Designing a nanobody against a Phlebotomus odorant binding protein

The target was an odorant binding protein from Phlebotomus: MSKAVEKGVTYEQFLQNAKSLRKTCQPKHKVSDELADQLGKKNFPEDKNLKCYVKCFLEMAQTMKRGKINVEAAIRQIDILVPEHLRNDYKATVQACKDSFKGIKDNCEASYIFLKCSAEQNPSYEFP

The starting nanobody (both chains are numbered sequentially, with no antibody numbering scheme): QVQLQESGGGLVQAGGSLRLSCKASGITLSDFFTTWYRQAPGKERELVALIMNNGNTITVDSVKGRFTISRDNVQNTVYLEMNNLKPEDTAVYYCNAINFYEGLNYWGQGTQVTVSS

Predicted structure:
């Protein structure tokens, strides 16, 4: 079996990348630090700006676009941007949650539902 | 037609510097994650540095502080600035451009870097 060894990112680099996406998207959608921090605590308040912040985050990561997920894209991204020991948890989460937003027409809402599903399904969930 | 062309490789003495360039045509690199990989003889290809479409960068620990990845959107070119080069950095360096969502993945032909003691 060929090794799928691309030298992976460290856990610190993984978190730094997520924080950088937050830094890009948070002010764009006028989301306070207190509100954004709720997502890391697995709290999902009903706030339109927060939902659109999540959409921005996932689109910048190229995981999601126009309320749809490209599962193949998400899997490839995990192989490059997620530390090797966490990859199985993240891949299983994408598979489990890929249809969580079926029937939702608002793209911010769809993105938010996907992240909420991810928080419930991923034992290694982190969202700084 | 999409093309990634690496340049800037060559022979350099230990402690020296090189700047690799990856110039793209047929795509706009700011829509892509661009990665420098390297492959030394007898070794597997390894990621060295990556720049995301939004400009965020990641550099692996073995070259952190010595190598810097950057992008010039006007020239549609990604660079790898390599300082304090060591013989262990000897490898063919490859440019890779990927758009995950669209499923687009492009590779250059590689450029040789040889660091002599």
């Amino acid at each position: 079996m060929s090794k799928a060894v691309e030298k992976g990112v460290t856990y610190e680099q993984f978190l730094q990348n997520a924080k950088s996406l937050r830094k890009t998207c948070q002010p764009k959608h006028k989301v306070s630090d207190e509100l954004a921090d709720q997502l890391g605590k697995k709290n999902f308040p009903e706030d339109k700006n927060l939902k659109c912040y999540v959409k921005c985050f996932l689109e910048m990561a190229q995981t999601m676009k126009r309320g749809k997920i490209n599962v193949e894209a998400a899997i490839r991204q995990i192989d490059i941007l997620v530390p090797e020991h966490l990859r199985n948890d993240y891949k299983a989460t994408v598979q489990a949650c890929k249809d969580s937003f079926k029937g939702i027409k608002d793209n911010c809402e769809a993105s938010y539902i996907f992240l909420k599903c991810s928080a419930e399904q991923n034992p290694s969930y982190e969202f700084p | 037609q999409v093309q990634l062309q690496e340049s800037g490789g060559g022979l350099v003495q230990a402690g020296g510097s090189l700047r690799l360039s990856c110039k793209a045509s047929g795509i706009t690199l700011s829509d892509f994650f661009t990665t420098w990989y390297r492959q030394a003889p007898g070794k597997e290809r390894e990621l060295v540095a990556l720049i995301m479409n939004n400009g965020n960068t990641i550099t692996v620990d073995s070259v952190k502080g010595r190598f810097t990845i950057s992008r010039d959107n006007v020239q549609n070119t990604v660079y790898l600035e390599m300082n304090n080069l060591k013989p262990e950095d000897t490898a063919v360096y490859y440019c890779n451009a990927i758009n995950f969502y669209e499923g687009l993945n492009y590779w250059g032909q590689g450029t040789q870097v040889t660091v002599s003691s």

Every structure and outcome here was computed, and none has been checked by experiment.

1. The first candidate carried N99->R in CDR3, and the prediction was enhanced binding. The asparagine had only grazed the target's Q62, while the arginine sat near the target's K65, an unpromising meeting of positive charges. Elsewhere, binder V60 settled against target G8 and binder F100 against target Q62, but binder D31 and Y101 each lost a hydrogen bond and binder E44 left target K3. These mixed changes did not explain the gain. The candidate became the current lead.

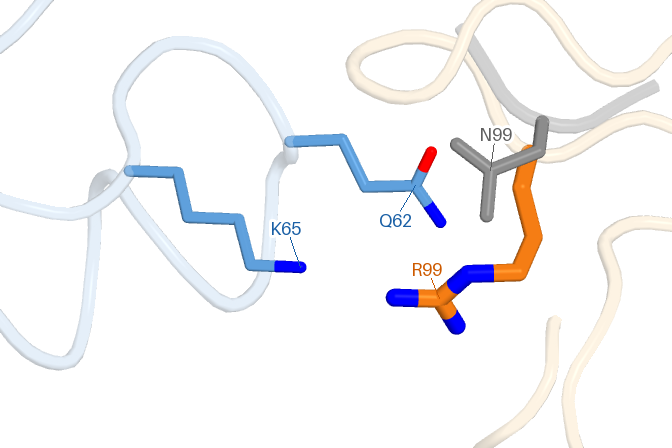
N99->R near target Q62 and K65, with the old side chain in gray, the new one in orange and target residues in blue. The close-ups each come from a single predicted structure, whose polar contacts are dashed; the text follows the consensus of the predictions, so the two can differ.

2. With I58->D in CDR2, interaction with the target was predicted to be strongly disfavoured relative to the current lead. The isoleucine had rested against target V9 and Q13. Aspartate kept the Q13 contact and added a hydrogen bond there, but it lost V9, and binder V60 came away from target G8. The new bond was probably poor compensation for replacing a hydrophobic contact with a charge that prefers to stay in water.

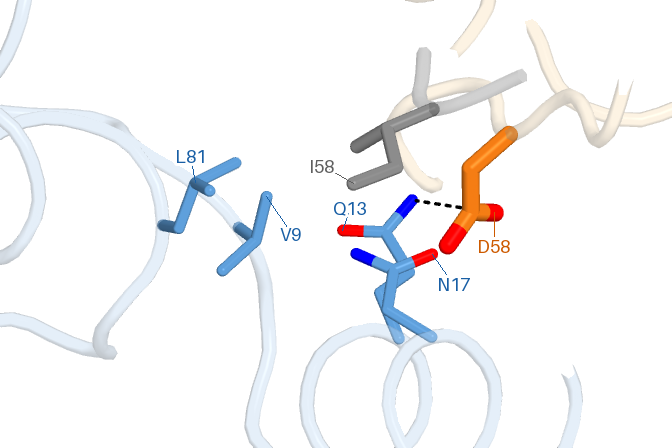
I58->D with target V9, Q13, N17 and L81.

3. When the binder took Y101->K in CDR3, the modelled complex formed far less readily. The tyrosine had lain across target M64, K65, K68, I69 and N70, with its backbone hydrogen-bonded to N70. The lysine variant could not be placed reliably on the target. A plausible reading is that it removed a broad aromatic surface and brought a positive charge to a loop already carrying lysines.

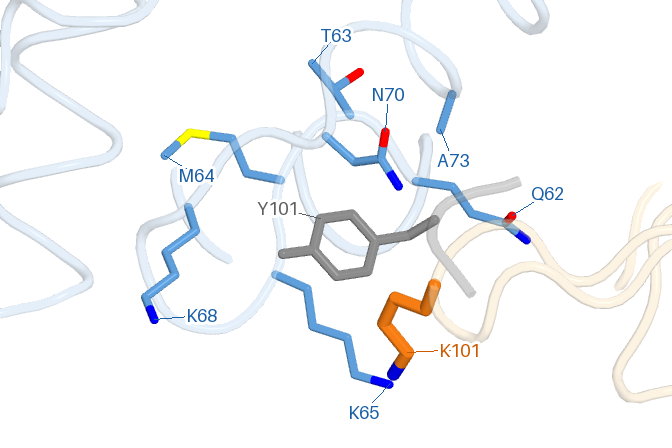
Y101->K laid onto the earlier design's pose, with target residues including M64, K65, K68 and N70.

4. N105->L in CDR3 was predicted to make a looser binder than the current lead. The asparagine had just brushed target R76, and the leucine found no consistent partner. So small a change in contacts said little about the cause, though a hydrophobic side chain with nothing to cover may have been a poor fit here.

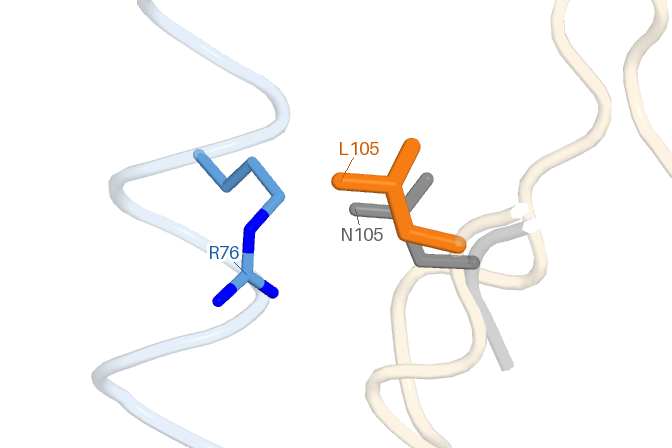
N105->L beside target R76.

5. Next came F100->T in CDR3, for which the computed call was sharply reduced binding. The phenylalanine had pressed against target Q62, R76, Q77 and I80, with a backbone hydrogen bond to Q62. Threonine kept that bond and added others to Q62, R76 and Q77, but its close packing shrank to Q77 alone. Contacts also shuffled around CDR2, where binder I58 lost target V9. Extra hydrogen bonds apparently could not replace the surface of a large ring.

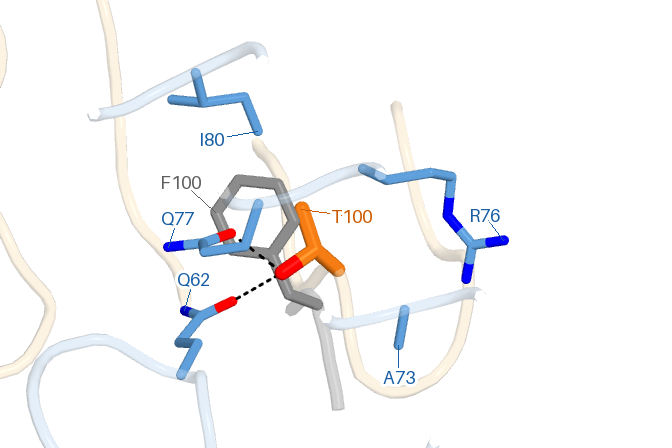
F100->T among target Q62, A73, R76, Q77 and I80.

6. Under F100->V, the predicted interaction was strongly disfavoured. Valine preserved the backbone bond to target Q62 and touched Q62, A73 and Q77, but it gave up the ring's contacts with R76 and I80. New contacts from binder N54 to target M60 and from binder N56 to target S20 did not rescue it. Since small polar and small nonpolar side chains both fared badly, this position seemed to need size or aromatic shape as well as hydrophobicity.

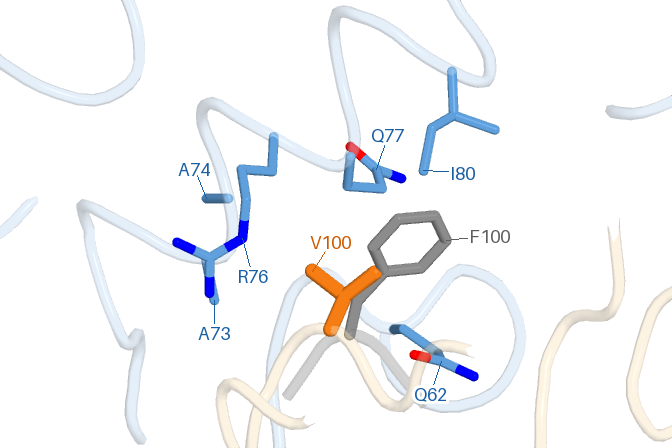
F100->V with target residues including Q62, A73, R76, Q77 and I80.

7. With T59->S/F100->M/Y101->R, the complex was expected to form much less readily. In the current lead, binder T59 made a backbone hydrogen bond to target Q13, while the two CDR3 rings covered the target from Q62 to I80 in separate patches. The variant had no dependable binding position. Losing both rings and adding a positive charge at 101 echoed the earlier single substitutions, but the damage could not be assigned to any one change.

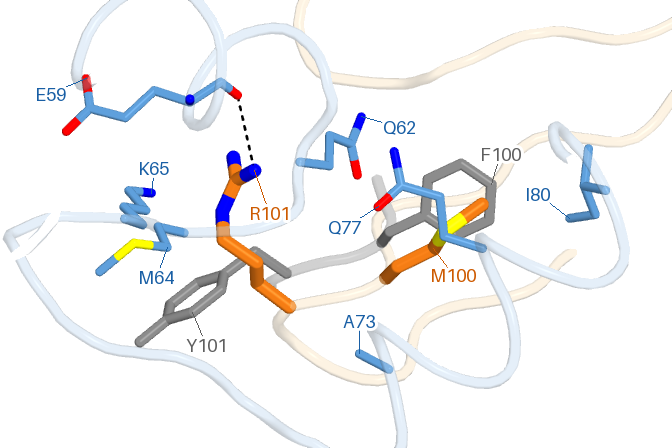
Y101->R and F100->M with target residues including Q62, M64, K65, Q77 and I80.

8. Y101->H gave a looser binder than the current lead in the prediction. Histidine retained contact with target K65 and N70, kept the backbone bond to N70 and added a hydrogen bond to the backbone of K68. It no longer lay against M64, K68 or I69, however. The setback was milder than with lysine, suggesting that a ring helped here and that this smaller, more polar one covered too little of the loop.

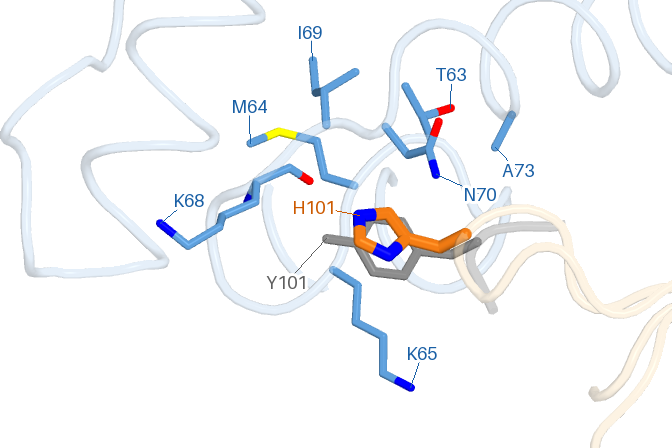
Y101->H beside target residues including M64, K65, K68, I69 and N70.

9. For L50->S in CDR2, the predicted call was reduced binding. The leucine had been in only light contact with target I80 and L81, and serine made no lasting contact at all. Even at the margin of this hydrophobic patch, leucine may have helped to exclude water or to support neighbouring binder side chains.

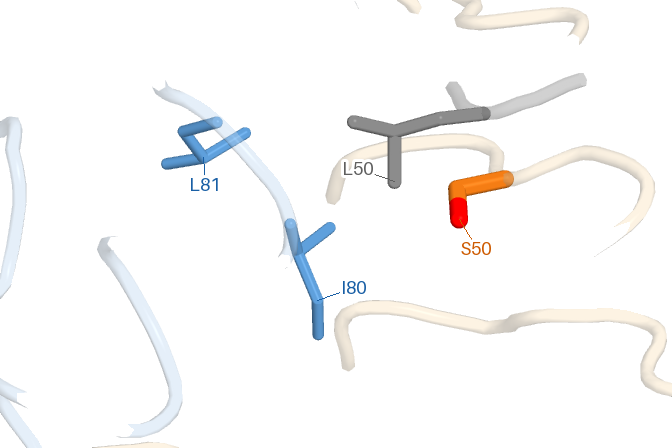
L50->S near target I80 and L81.

10. Under T59->V in CDR2, the modelled interaction was essentially unaffected. Valine has much the same shape as threonine, and the hydrogen bond to target Q13 survived because it came from the binder's backbone. Binder V60 lost its contact with target G8 at no evident cost. The threonine hydroxyl looked dispensable, but with nothing gained, the current lead stayed.

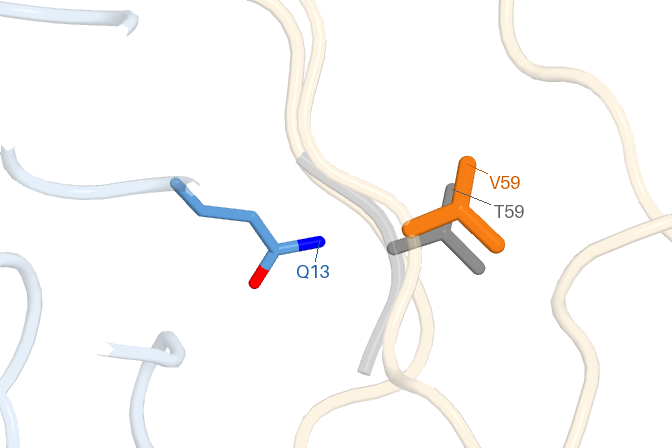
T59->V beside target Q13.

11. When the binder underwent F33->H in CDR1, its complex was predicted to form less readily. Phenylalanine had contacted target Q62 and L81, and histidine kept only Q62. Binder N56 also lost its hydrogen bond to target N17. A more polar ring was probably a poorer neighbour for the hydrophobic surface around L81.

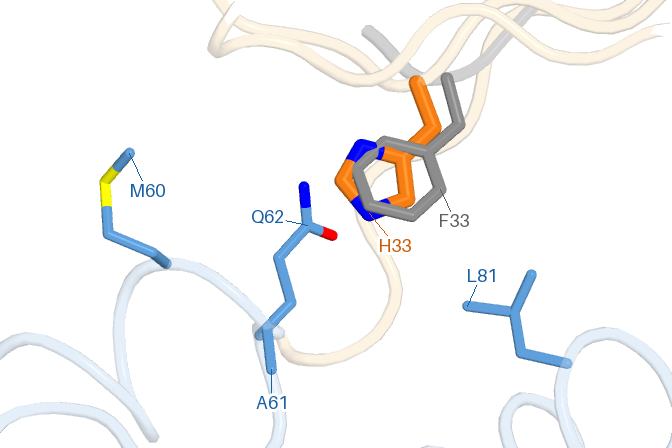
F33->H with target M60, A61, Q62 and L81.

12. N56->S in CDR2 left the binder neither tighter nor looser in the computed comparison. The asparagine had hydrogen-bonded to target N17, and serine bonded to target S20 instead, about one turn along the same helix. Either small polar side chain seemed able to find a partner there. The current lead kept its asparagine.

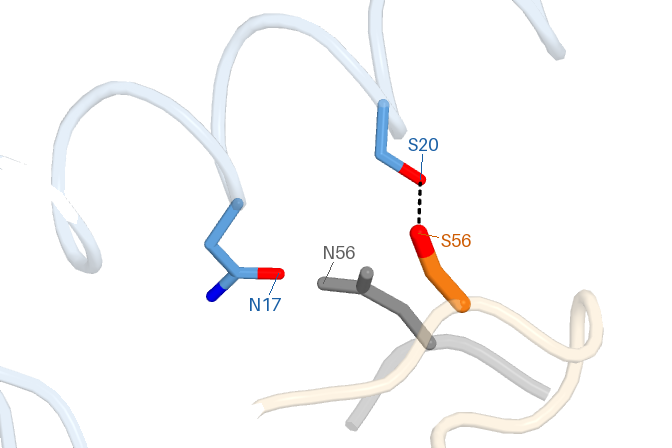
N56->S with target N17 and S20.

13. The following candidate combined F33->S/M52->Y/T59->Y, and the prediction was greatly reduced binding. Before the change, binder F33 met target Q62 and L81, binder M52 met target N17, and binder T59 held target Q13 through its backbone. Afterwards, no trustworthy arrangement of the complex emerged. Removing hydrophobic bulk in CDR1 or crowding CDR2 with rings could each have contributed, and this candidate could not separate them.

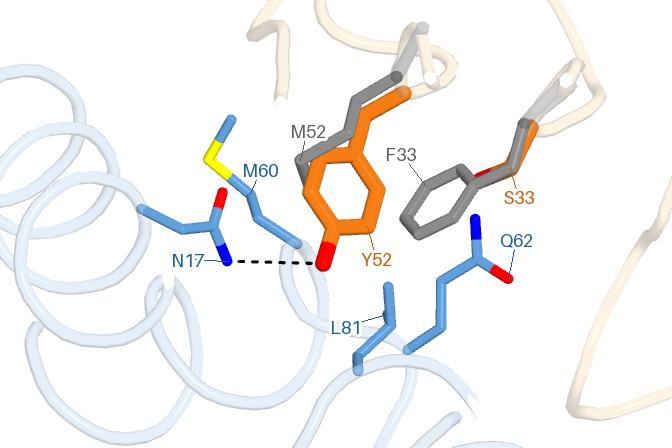
M52->Y and F33->S with target N17, M60, Q62 and L81.

14. With F33->L, interaction with the target was predicted to be favoured. Leucine only skimmed target Q62 and I80, where phenylalanine had sat firmly against Q62 and L81, but binder M52 now reached L81. A smaller side chain that was still nonpolar may have let its neighbour settle onto that patch. Histidine had also lost L81 and fared worse, so polarity probably mattered more at 33 than having a ring. This candidate became the current lead, with N99->R retained.

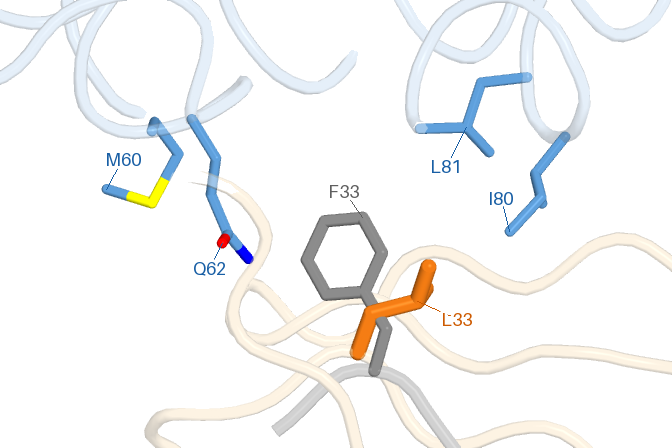
F33->L with target M60, Q62, I80 and L81.

15. When the binder took L50->R/N54->D/Y101->W, the modelled complex formed far less readily. In the current lead, binder L50 rested on target L81, binder N54 hydrogen-bonded to target S20 and T24, and binder Y101 lay along the target's K65 to N70 loop. The variant had no convincing placement. A charged arginine facing a hydrophobic patch was one plausible cause, although no substitution was isolated.

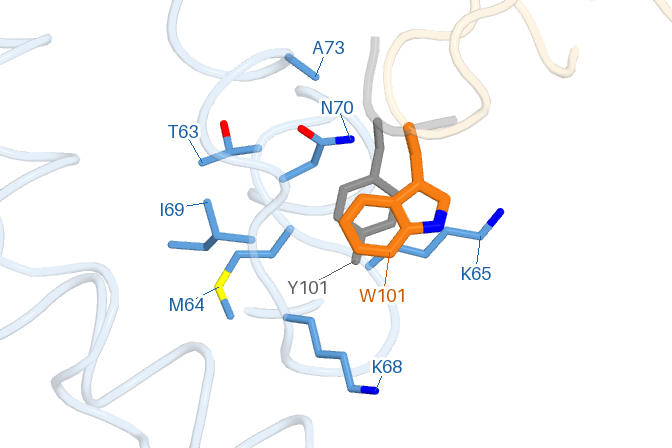
Y101->W with target residues including M64, K65, K68, I69 and N70.

16. I98->D/Y101->W/E102->D, all in CDR3, made a much tighter predicted binder than the current lead. Isoleucine 98 had hardly reached target Q62 and R76, whereas aspartate formed a salt bridge with R76 and hydrogen-bonded to Q77 through both backbone and side chain. Tryptophan 101 kept only target K65 from the tyrosine's contacts. Aspartate 102 lost the glutamate's salt bridge to K65 and merely grazed target N70. The whole binder shifted, bringing its L33 against target Q77, I80 and L81 while its N54 lost bonds to target S20 and T24. Pairing an acid with R76 was an appealing explanation, but the credit belonged to the set. The result also showed that tryptophan at 101 could be accommodated. All three substitutions entered the current lead.

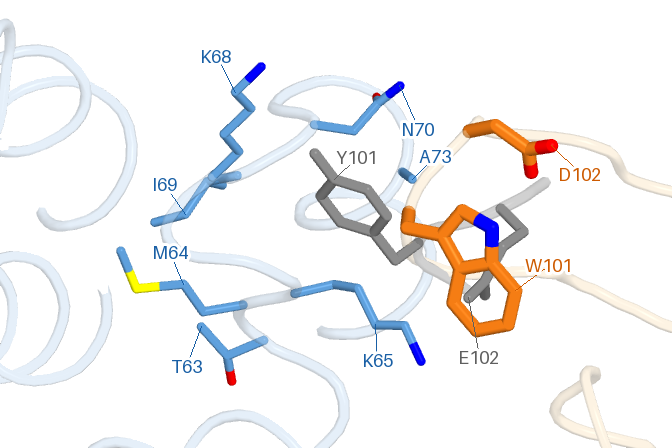
Y101->W and E102->D with target residues including M64, K65, K68 and N70.

17. For T35->D in CDR1, the computed call was sharply reduced binding. Both side chains made only glancing contact with target I80. Around them, binder L33 lost target Q77 and binder M52 lost target A61 and Q62, although binder F100 and W101 gained contacts with Q62 and F100 reached I80. A charge beside the hydrophobic patch may have been costly to shield from water, and it may have disturbed the nearby packing. The substitution was dropped.

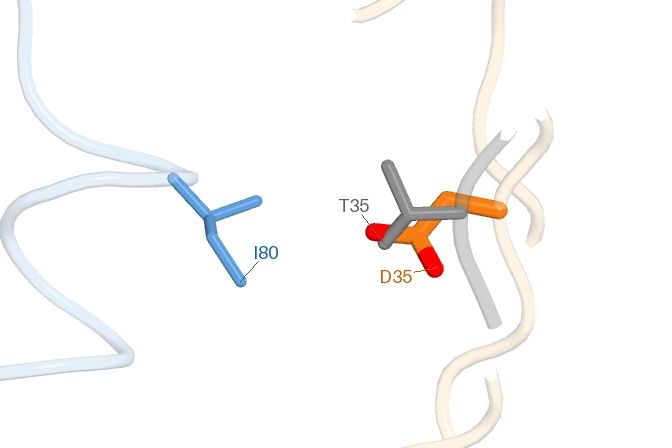
T35->D near target I80.

The best design overall was candidate 16, carrying F33->L/I98->D/N99->R/Y101->W/E102->D. Its interface was modelled with confidence, and it was predicted to bind far better than the starting nanobody.

Its sequence was: QVQLQESGGGLVQAGGSLRLSCKASGITLSDFLTTWYRQAPGKERELVALIMNNGNTITVDSVKGRFTISRDNVQNTVYLEMNNLKPEDTAVYYCNADRFWDGLNYWGQGTQVTVSS

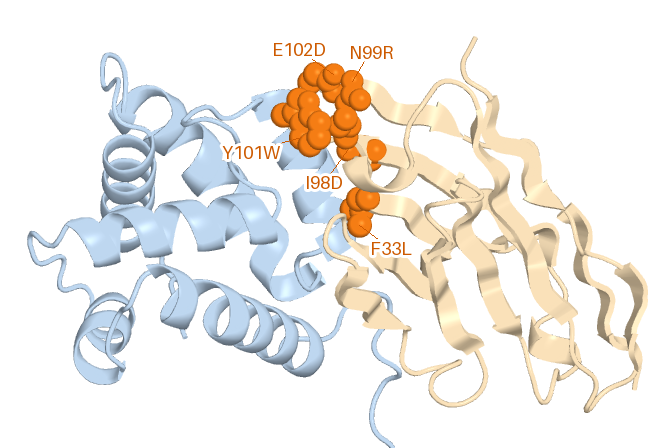
The whole final complex, with the target in pale blue, the binder in pale orange and side chains that differ from the start as orange spheres.

Taken together, the predictions favoured nonpolar cover for the target's I80 and L81, supplied by binder L33, L50 and M52, and a hydrophobic I58 against target V9 and Q13. In CDR3 they favoured large aromatic side chains: phenylalanine at 100, which ended up against target Q62 to K65 and Q77, and tyrosine or tryptophan at 101 beside target K65. Aspartate at 98 complemented target R76 and Q77, though it was only tested in combination, and arginine at 99 helped for reasons that remained unclear. Binder positions 56 and 59 tolerated conservative changes, with 56 offering a small polar group to target N17 or S20 and 59 bonding to target Q13 through its backbone.

The predictions argued against aspartate at binder positions 35 and 58, polar replacements at 33 and 50, small side chains at 100, lysine or histidine at 101, and leucine at 105. Above all, they disfavoured trading a well-fitted hydrophobic or aromatic surface for extra hydrogen bonds.